Interviewer: How does a nanobody grip a site where leucine-rich helices and a short strand mix greasy side chains with polar and charged ones? The target is a DUF3846 domain-containing protein from Streptomyces.

Target sequence: MPAAAFALILHPDASFRVIEWPRTGNTLSILYREIDCTSITVVDLSPEVSMWLDDEGILKNSPVNFPALQLYALTAPVHQTYHGTTVFTGGPDARGDTKGLTLDNCQALLKLVGIDVPTIPDPRTN

Starting nanobody: QVQLQESGGGLVQPGGSLRLSCAASGFTSDILYMGWFRQAPGKEREFVAASVVLLGLTNYADSVKGRFTISTDNAKNTVYLQMNSLNSGDTAVYYCAATTKTLLLLYLIDIYEYWGQGTQVTVSS

Backbone model:
């Protein structure tokens, strides 16, 4: 079974990183660090995928994250814009903790926004 | 040999429920989207619901929101359509569709490369 131990970071300029998402520990600190914000919000794209971003991105005039907007648009008509760096994780588990994504999940998300990466390096091996 | 096989259609009274299934086989590339379209007599085929298979992202036609639920079983390459609160306007042949290509919108009929043979749903008193 592929490990759901990752998160996808997607920037407004469409650059990305795949990072380790620990099963336990302070995952919230990862979100604050990677998004570089003091107030975070979540958009649940599905039961299996959550998108995390700066709750104040519009107020800060952060750039629109068009790749993130494209992913939302698959589910519903766009009614707002999303700004700044986004982090994608799995959804909540039975205890309410945030699950990670598999590498296949990360590749699928990237493919949906036009980023074709045939093999995503496992960040745990570097 | 790419194949989509629908099942679960039938005759149901207004207000009733049905669950459609569609199993995909013979694909050499990963299926990205699977969905359901329907065609009533004398009408064009129209979008019902679709899902991004691995990620569970879903989209629904306005006419079925809140009544229909699409879900997937990734291990089986199978998509389901739970249809509740059925009415006469839901009578149609329901087609399963799939694609391996990325495009912007799940509801566009032209992005779907593969189609099932259809299963009849009839809502009649």
């Amino acid at each position: 079974m592929p490990a759901a131990a990752f998160a996808l970071i997607l920037h407004p300029d469409a650059s990305f990183r795949v990072i380790e998402w620990p099963r336990t520990g302070n995952t919230l600190s990862i979100l604050y660090r990677e998004i570089d914000c003091t107030s975070i919000t979540v958009v649940d794209l599905s039961p299996e995928v959550s998108m995390w971003l700066d709750d104040e991105g519009i107020l800060k005039n952060s750039p629109v994250n068009f790749p993130a907007l494209q992913l939302y648009a698959l589910t519903a008509p766009v009614h707002q814009t999303y700004h700044g760096t986004t982090v994608f994780t799995g959804g909540p588990d039975a205890r309410g903790d945030t699950k990670g994504l598999t590498l296949d999940n990360c590749q699928a998300l990237l493919k949906l926004v036009g980023i074709d990466v045939p093999t995503i390096p496992d960040p745990r091996t570097n | 040999q790419v194949q989509l096989q629908e099942s679960g259609g039938g005759l149901v009274q207004p207000g009733g429920s049905l669950r459609l299934s569609c199993a995909a086989s013979g694909f050499t590339s990963d299926i990205l989207y699977m969905g359901w379209f329907r065609q009533a007599p004398g009408k064009e085929r129209e979008f019902v619901a679709a899902s991004v298979v691995l990620l569970g992202l879903t989209n629904y036609a306005d006419s079925v929101k809140g009544r229909f639920t699409i879900s997937t079983d990734n291990a089986k390459n199978t998509v389901y359509l739970q249809m509740n609160s059925l009415n006469s306007g839901d009578t149609a042949v329901y087609y399963c569709a799939a694609t391996t290509k990325t495009l912007l919108l799940l509801y566009l009929i032209d992005i779907y490369e593969y189609w099932g043979q259809g299963t009849q749903v009839t809502v009649s008193s």

Designer: It must cover the hydrophobic surface without stranding polar groups, here using all three binding loops, CDR1, CDR2 and CDR3. Every structure and outcome we discuss is a computational prediction about the interface, not a measurement. Numbering is sequential along each chain, with no antibody scheme.

Interviewer: Will the target be bound less tightly after the binder mutations L32K and N59S?

Designer: Yes, less tightly, the prediction says. In CDR1, Leu32 rests against target Leu112, while lysine finds no stable partner. In CDR2, Asn59 hydrogen-bonds to the backbone of target Leu74; serine bonds to neighbouring Thr75 instead, and binder Leu57 loses contact with both. Either mutation could be responsible.

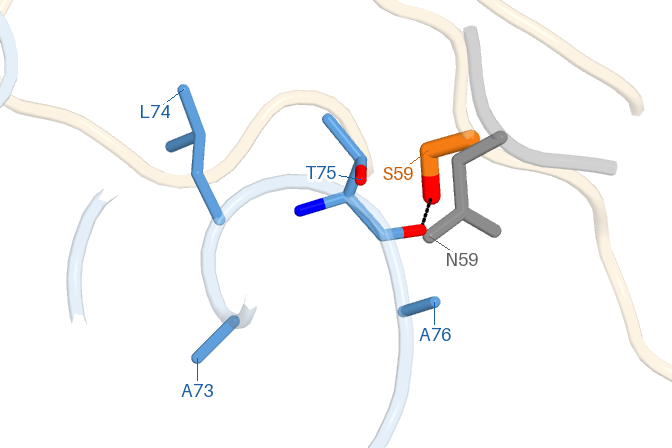
N59S beside target Leu74 and Thr75, with the old side chain gray, the new one orange and target residues blue. Each close-up shows one of several predicted models, with close polar atoms joined by dashes; only those that persist from model to model count as bonds in the text.

Interviewer: How would L57H with T58P change engagement?

Designer: Predicted engagement weakens greatly, with no reliable pose. CDR2's Leu57 lies against target Leu45, Val49, Leu74 and Thr75, while Thr58 only grazes the site. Polar histidine may suit that greasy patch poorly, or proline may distort the loop.

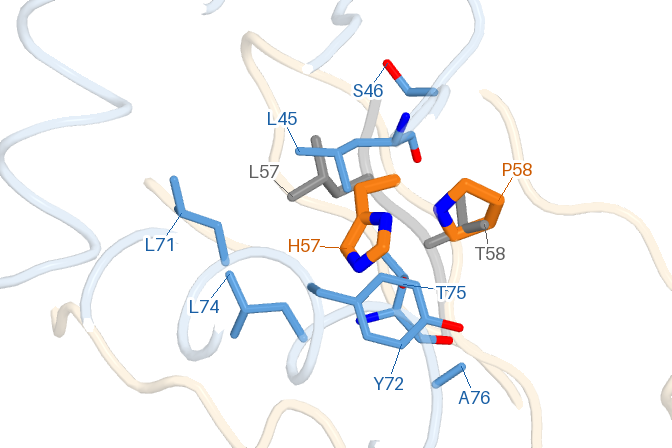
L57H and T58P, overlaid on the earlier design's pose, near target Leu45, Leu74 and Thr75.

Interviewer: Would Y33M with L54S be worth keeping?

Designer: No, predicted binding declines. In CDR1, methionine gives up Tyr33's contact with target Leu112. In CDR2, serine skims target Asn105 and Ala108, much as Leu54 does. Binder Thr100 gains a backbone hydrogen bond to target Lys111, but Leu57 leaves target Leu74.

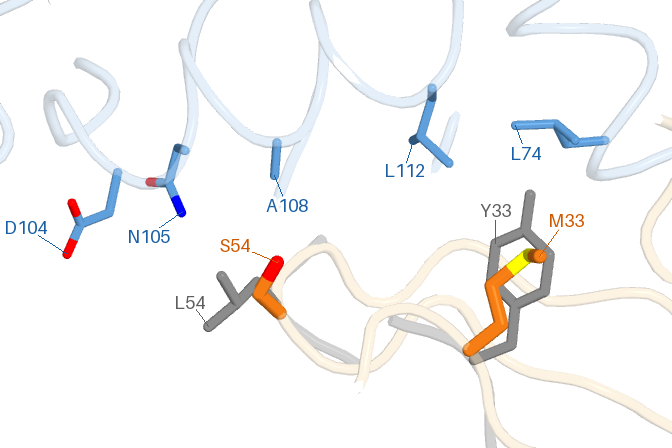
Y33M and L54S with target Asp104, Asn105, Ala108 and Leu112.

Interviewer: Does the hold loosen after L57A and T102R?

Designer: Yes, in the model it does. Alanine hardly reaches Leu57's patch. In CDR3, Thr102 touches target Lys111, whereas arginine bonds to the Leu112 backbone and extends to Val113 and Gly114. The pose shifts: binder Ser29 gains a hydrogen bond to target Asp104, but binder Leu55 loses its bond to Ser46 and its packing on Asn105 and Ala108. The new contacts apparently cannot repay that.

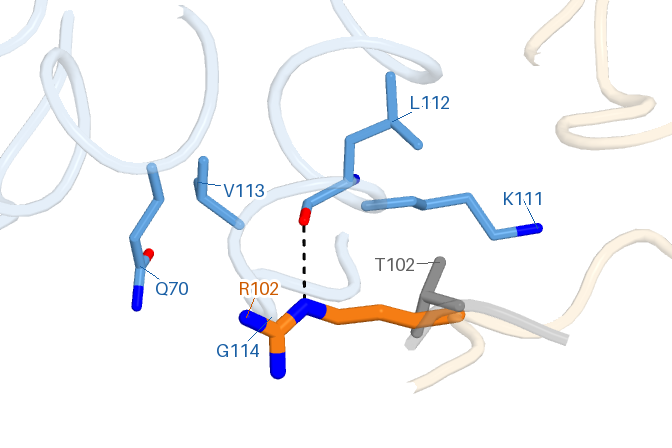
T102R near target Lys111, Leu112, Val113 and Gly114.

Interviewer: What does Y33I do to engagement?

Designer: It strengthens predicted engagement, and this mutant becomes the working design. The contacts don't explain why: isoleucine drops the tyrosine's contact with target Leu112, and binder Leu57 loses target Leu74. The Y33M mutant shares both losses, so they are unlikely to explain its decline by themselves.

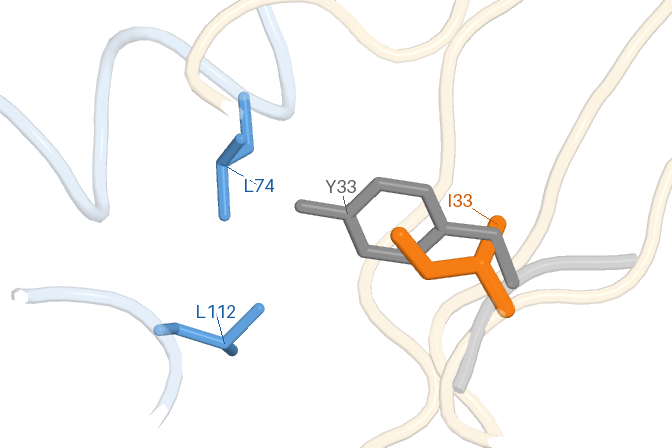
Y33I with target Leu74 and Leu112.

Interviewer: Are L32I and N59D worth adopting?

Designer: No, predicted binding falls sharply, and no pose is trustworthy. Asparagine's amide can donate a hydrogen bond to the target's Leu74 backbone, which charged aspartate cannot. That is a plausible cause, though isoleucine may also fit target Leu112 less well than Leu32 does.

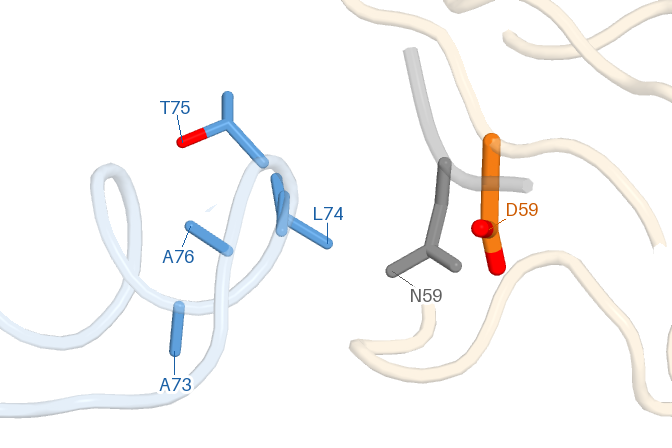
N59D beside target Ala73, Leu74 and Thr75.

Interviewer: Will binding be looser after L55F and N59Q?

Designer: Yes, much looser by prediction, without a dependable pose. CDR2's Leu55 nestles among target Val49, Asn105, Ala108 and Leu109 and makes a backbone hydrogen bond to Ser46. A ring may crowd that pocket, while the longer glutamine could disturb Asn59's bond to target Leu74.

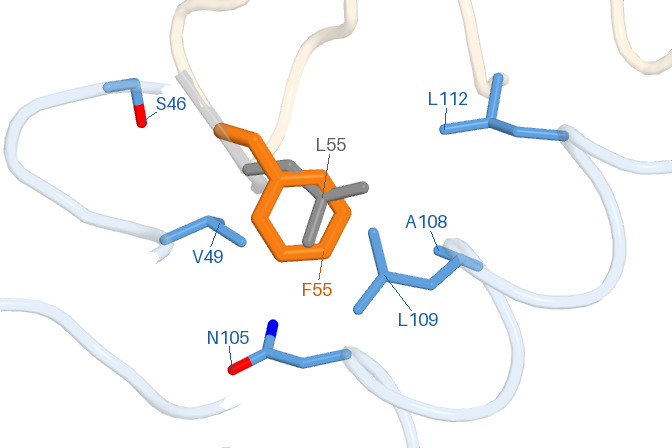
L55F among target Val49, Asn105, Ala108 and Leu109.

Interviewer: How does L55W alone affect engagement?

Designer: It weakens modelled engagement severely, leaving no credible pose. Tryptophan is hydrophobic but far bulkier than leucine, so I infer that the pocket between the target's strand and helix has limited room.

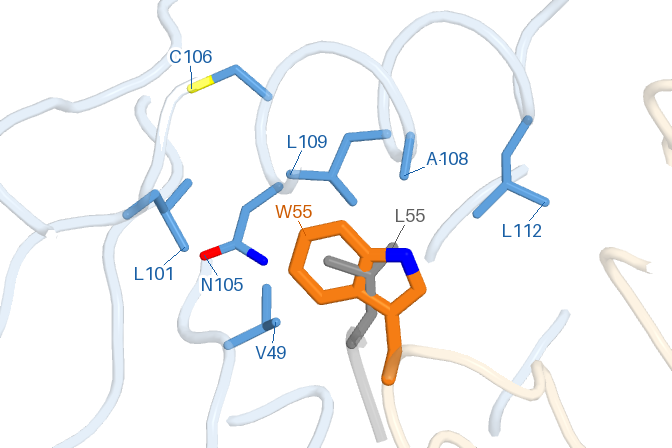
L55W with target Val49, Asn105, Ala108 and Leu109.

Interviewer: Would you keep G56M with L57V?

Designer: No, computed binding drops steeply, and the pose becomes uncertain. CDR2's Gly56 just brushes target Ser46, and glycine permits turns that methionine may not. Valine also has less reach than Leu57 toward target Leu45, Val49 and Thr75. The effects can't be separated.

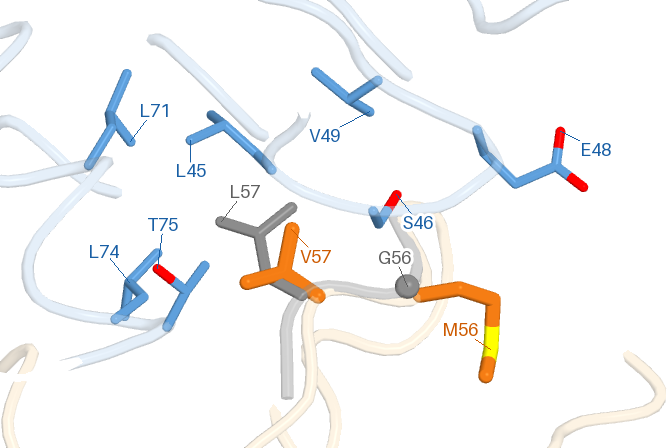
G56M and L57V near target Leu45, Ser46, Val49 and Thr75.

Interviewer: Is the target held less tightly after L54K and N59Q?

Designer: Yes, far less tightly in the prediction. Yet Lys54 makes a backbone hydrogen bond to target Asn105, which leucine only grazes, and Gln59 keeps the bond to target Leu74 while adding packing there. The contacts don't account for the loss.

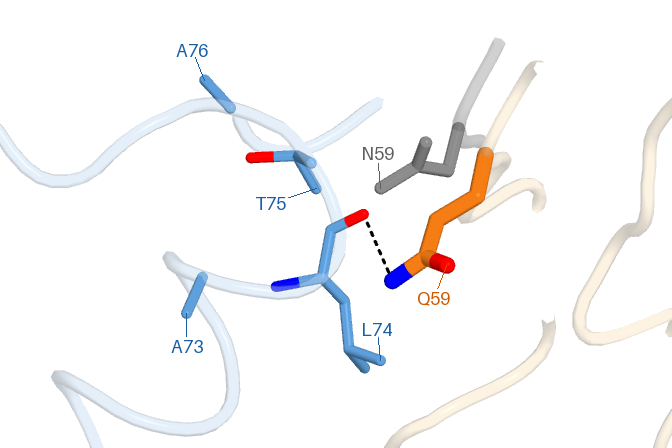
N59Q beside target Ala73, Leu74 and Thr75.

Interviewer: How would L57I with T102P alter engagement?

Designer: Engagement is predicted to strengthen, so both enter the working design. Ile57 keeps target Leu45 but releases Val49 and Thr75. Pro102 keeps target Lys111 and adds Leu112, and binder Leu105 now meets target Ala73. Better hydrophobic packing by CDR3 may contribute, but neither mutation can take sole credit.

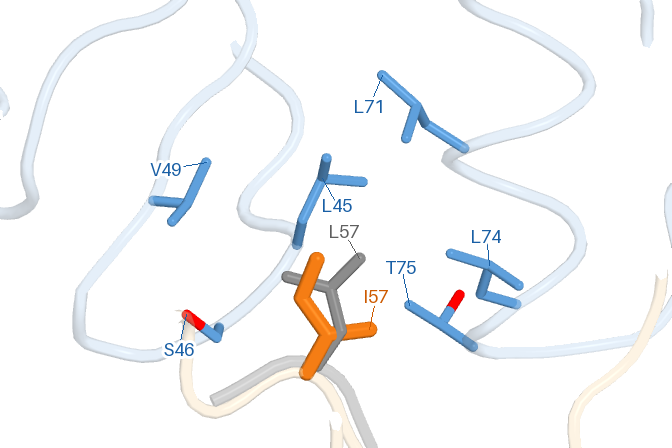
L57I near target Leu45, Val49 and Thr75.

Interviewer: Is L54S with P102Y worth keeping?

Designer: No, modelled binding declines. Serine trades Leu54's packing on target Asp104 for a backbone hydrogen bond to Asn105. Tyrosine retains target Leu112 but loses Lys111, and binder Leu105 comes off target Ala73. That lost packing may matter.

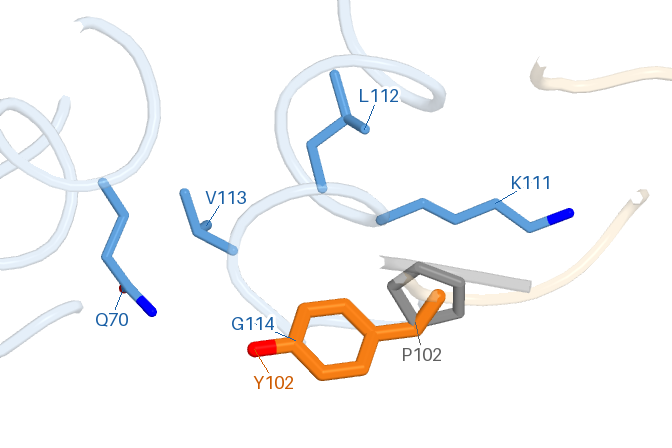
P102Y near target Lys111, Leu112 and Gly114.

Interviewer: Will the grip be weaker after L32Q?

Designer: Yes, the predicted grip is much weaker. Leu32 now lies against target Lys111 and Leu112, while glutamine holds neither, and binder Leu105 again loses target Ala73. As with lysine, a polar tip seems poorly suited to this helix face.

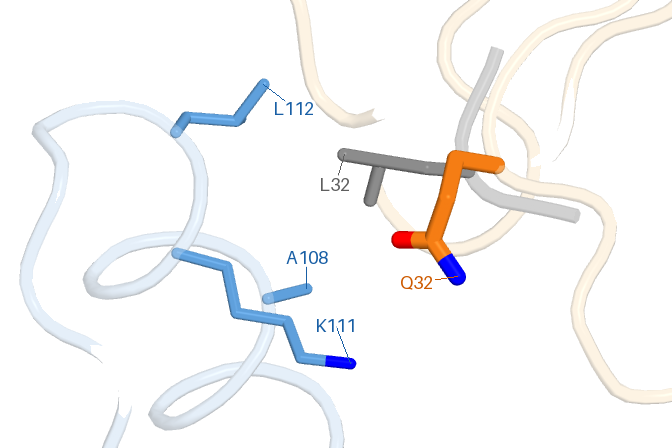
L32Q with target Ala108, Lys111 and Leu112.

Interviewer: What does L55F do to engagement on its own?

Designer: It weakens predicted engagement drastically, with no convincing pose in place of leucine's pocket contacts and bond to target Ser46. Phenylalanine needs no accompanying mutation to do this, which supports the idea that rings are too bulky here.

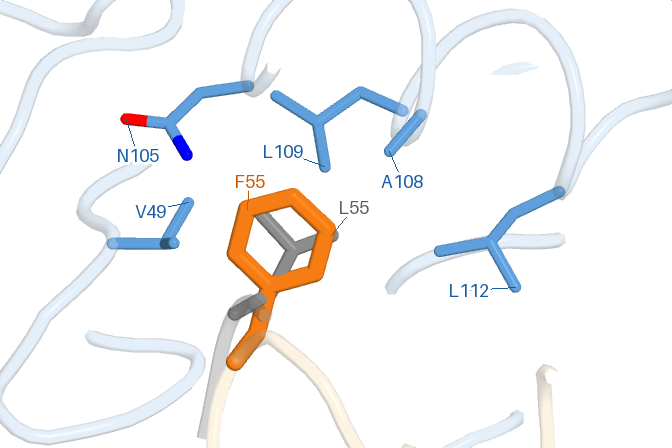
L55F among target Val49, Asn105, Ala108 and Leu109.

Interviewer: Would P102Y with I111E be worth adopting?

Designer: Yes, predicted binding improves, and both join the working design. Tyrosine exchanges proline's contact with target Lys111 for Gly114, keeping Leu112, and this time binder Leu105 stays on target Ala73. The binder's own position 111, in CDR3, has no lasting target contact as isoleucine or glutamate. Glutamate might act through the loop's shape or charge, but tyrosine's earlier decline with L54S leaves the credit unsettled.

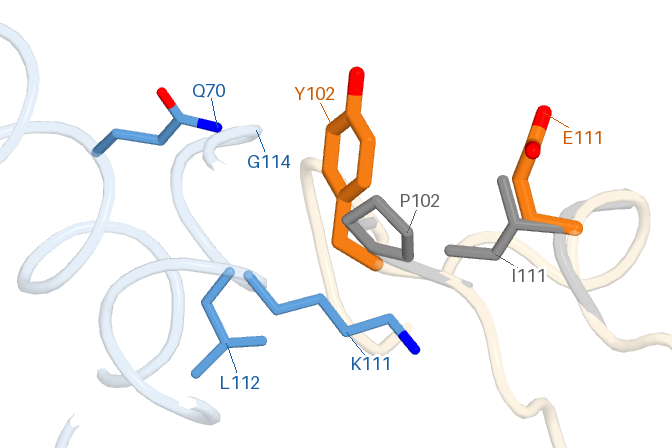
P102Y and I111E with target Gln70, Lys111, Leu112 and Gly114.

Interviewer: Will the target be bound less tightly after L54S alone?

Designer: No, about equally tightly by prediction, so the working design keeps leucine. Packing on target Asp104 gives way to a backbone hydrogen bond to Asn105, and binder Leu103 gains one to target Gln70. These changes seem to balance out.

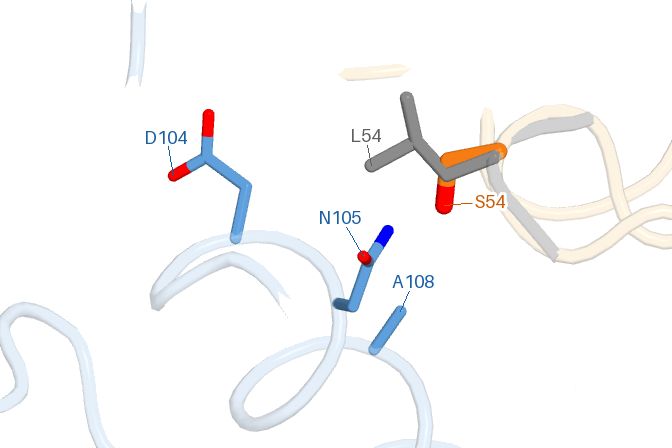
L54S beside target Asp104, Asn105 and Ala108.

Interviewer: Which design comes out best?

Designer: The one carrying Y33I, L57I, T102Y and I111E. It is predicted to bind far better than the start, with a confidently modelled interface.

Final sequence: QVQLQESGGGLVQPGGSLRLSCAASGFTSDILIMGWFRQAPGKEREFVAASVVLLGITNYADSVKGRFTISTDNAKNTVYLQMNSLNSGDTAVYYCAATTKYLLLLYLIDEYEYWGQGTQVTVSS

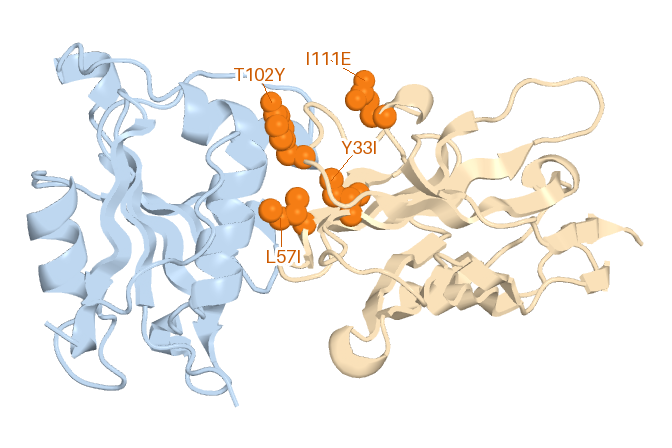
The final complex, target pale blue and binder pale orange, with side chains that differ from the start as orange spheres.

Interviewer: So what does this target want from a binder?

Designer: The predictions favor well-fitted aliphatic side chains at the centre. Binder Leu55 fills the pocket formed by target Val49, Asn105, Ala108 and Leu109, with a backbone bond to Ser46, and Leu32 covers target Ala108, Lys111 and Leu112. Binder Ile57 meets target Leu45, while Asn59 supplies an amide for the target's Leu74 backbone.

In CDR3, they favor Tyr102 against target Leu112 and Gly114, at least alongside Glu111. Binder Thr100 makes a backbone bond to target Lys111, and binder Leu105 and Leu106 cover target Ala73 and Leu74. Elsewhere in the binder, position 33 does better with isoleucine than tyrosine despite losing contact, and 54 accepts leucine or serine in the final setting.

The clearest things to avoid are aromatic rings at 55 and a polar side chain such as glutamine at 32. Replacing Gly56 or Asn59, putting proline at 58, or shrinking 57 or making it polar also looks risky, though that evidence comes only from paired mutations.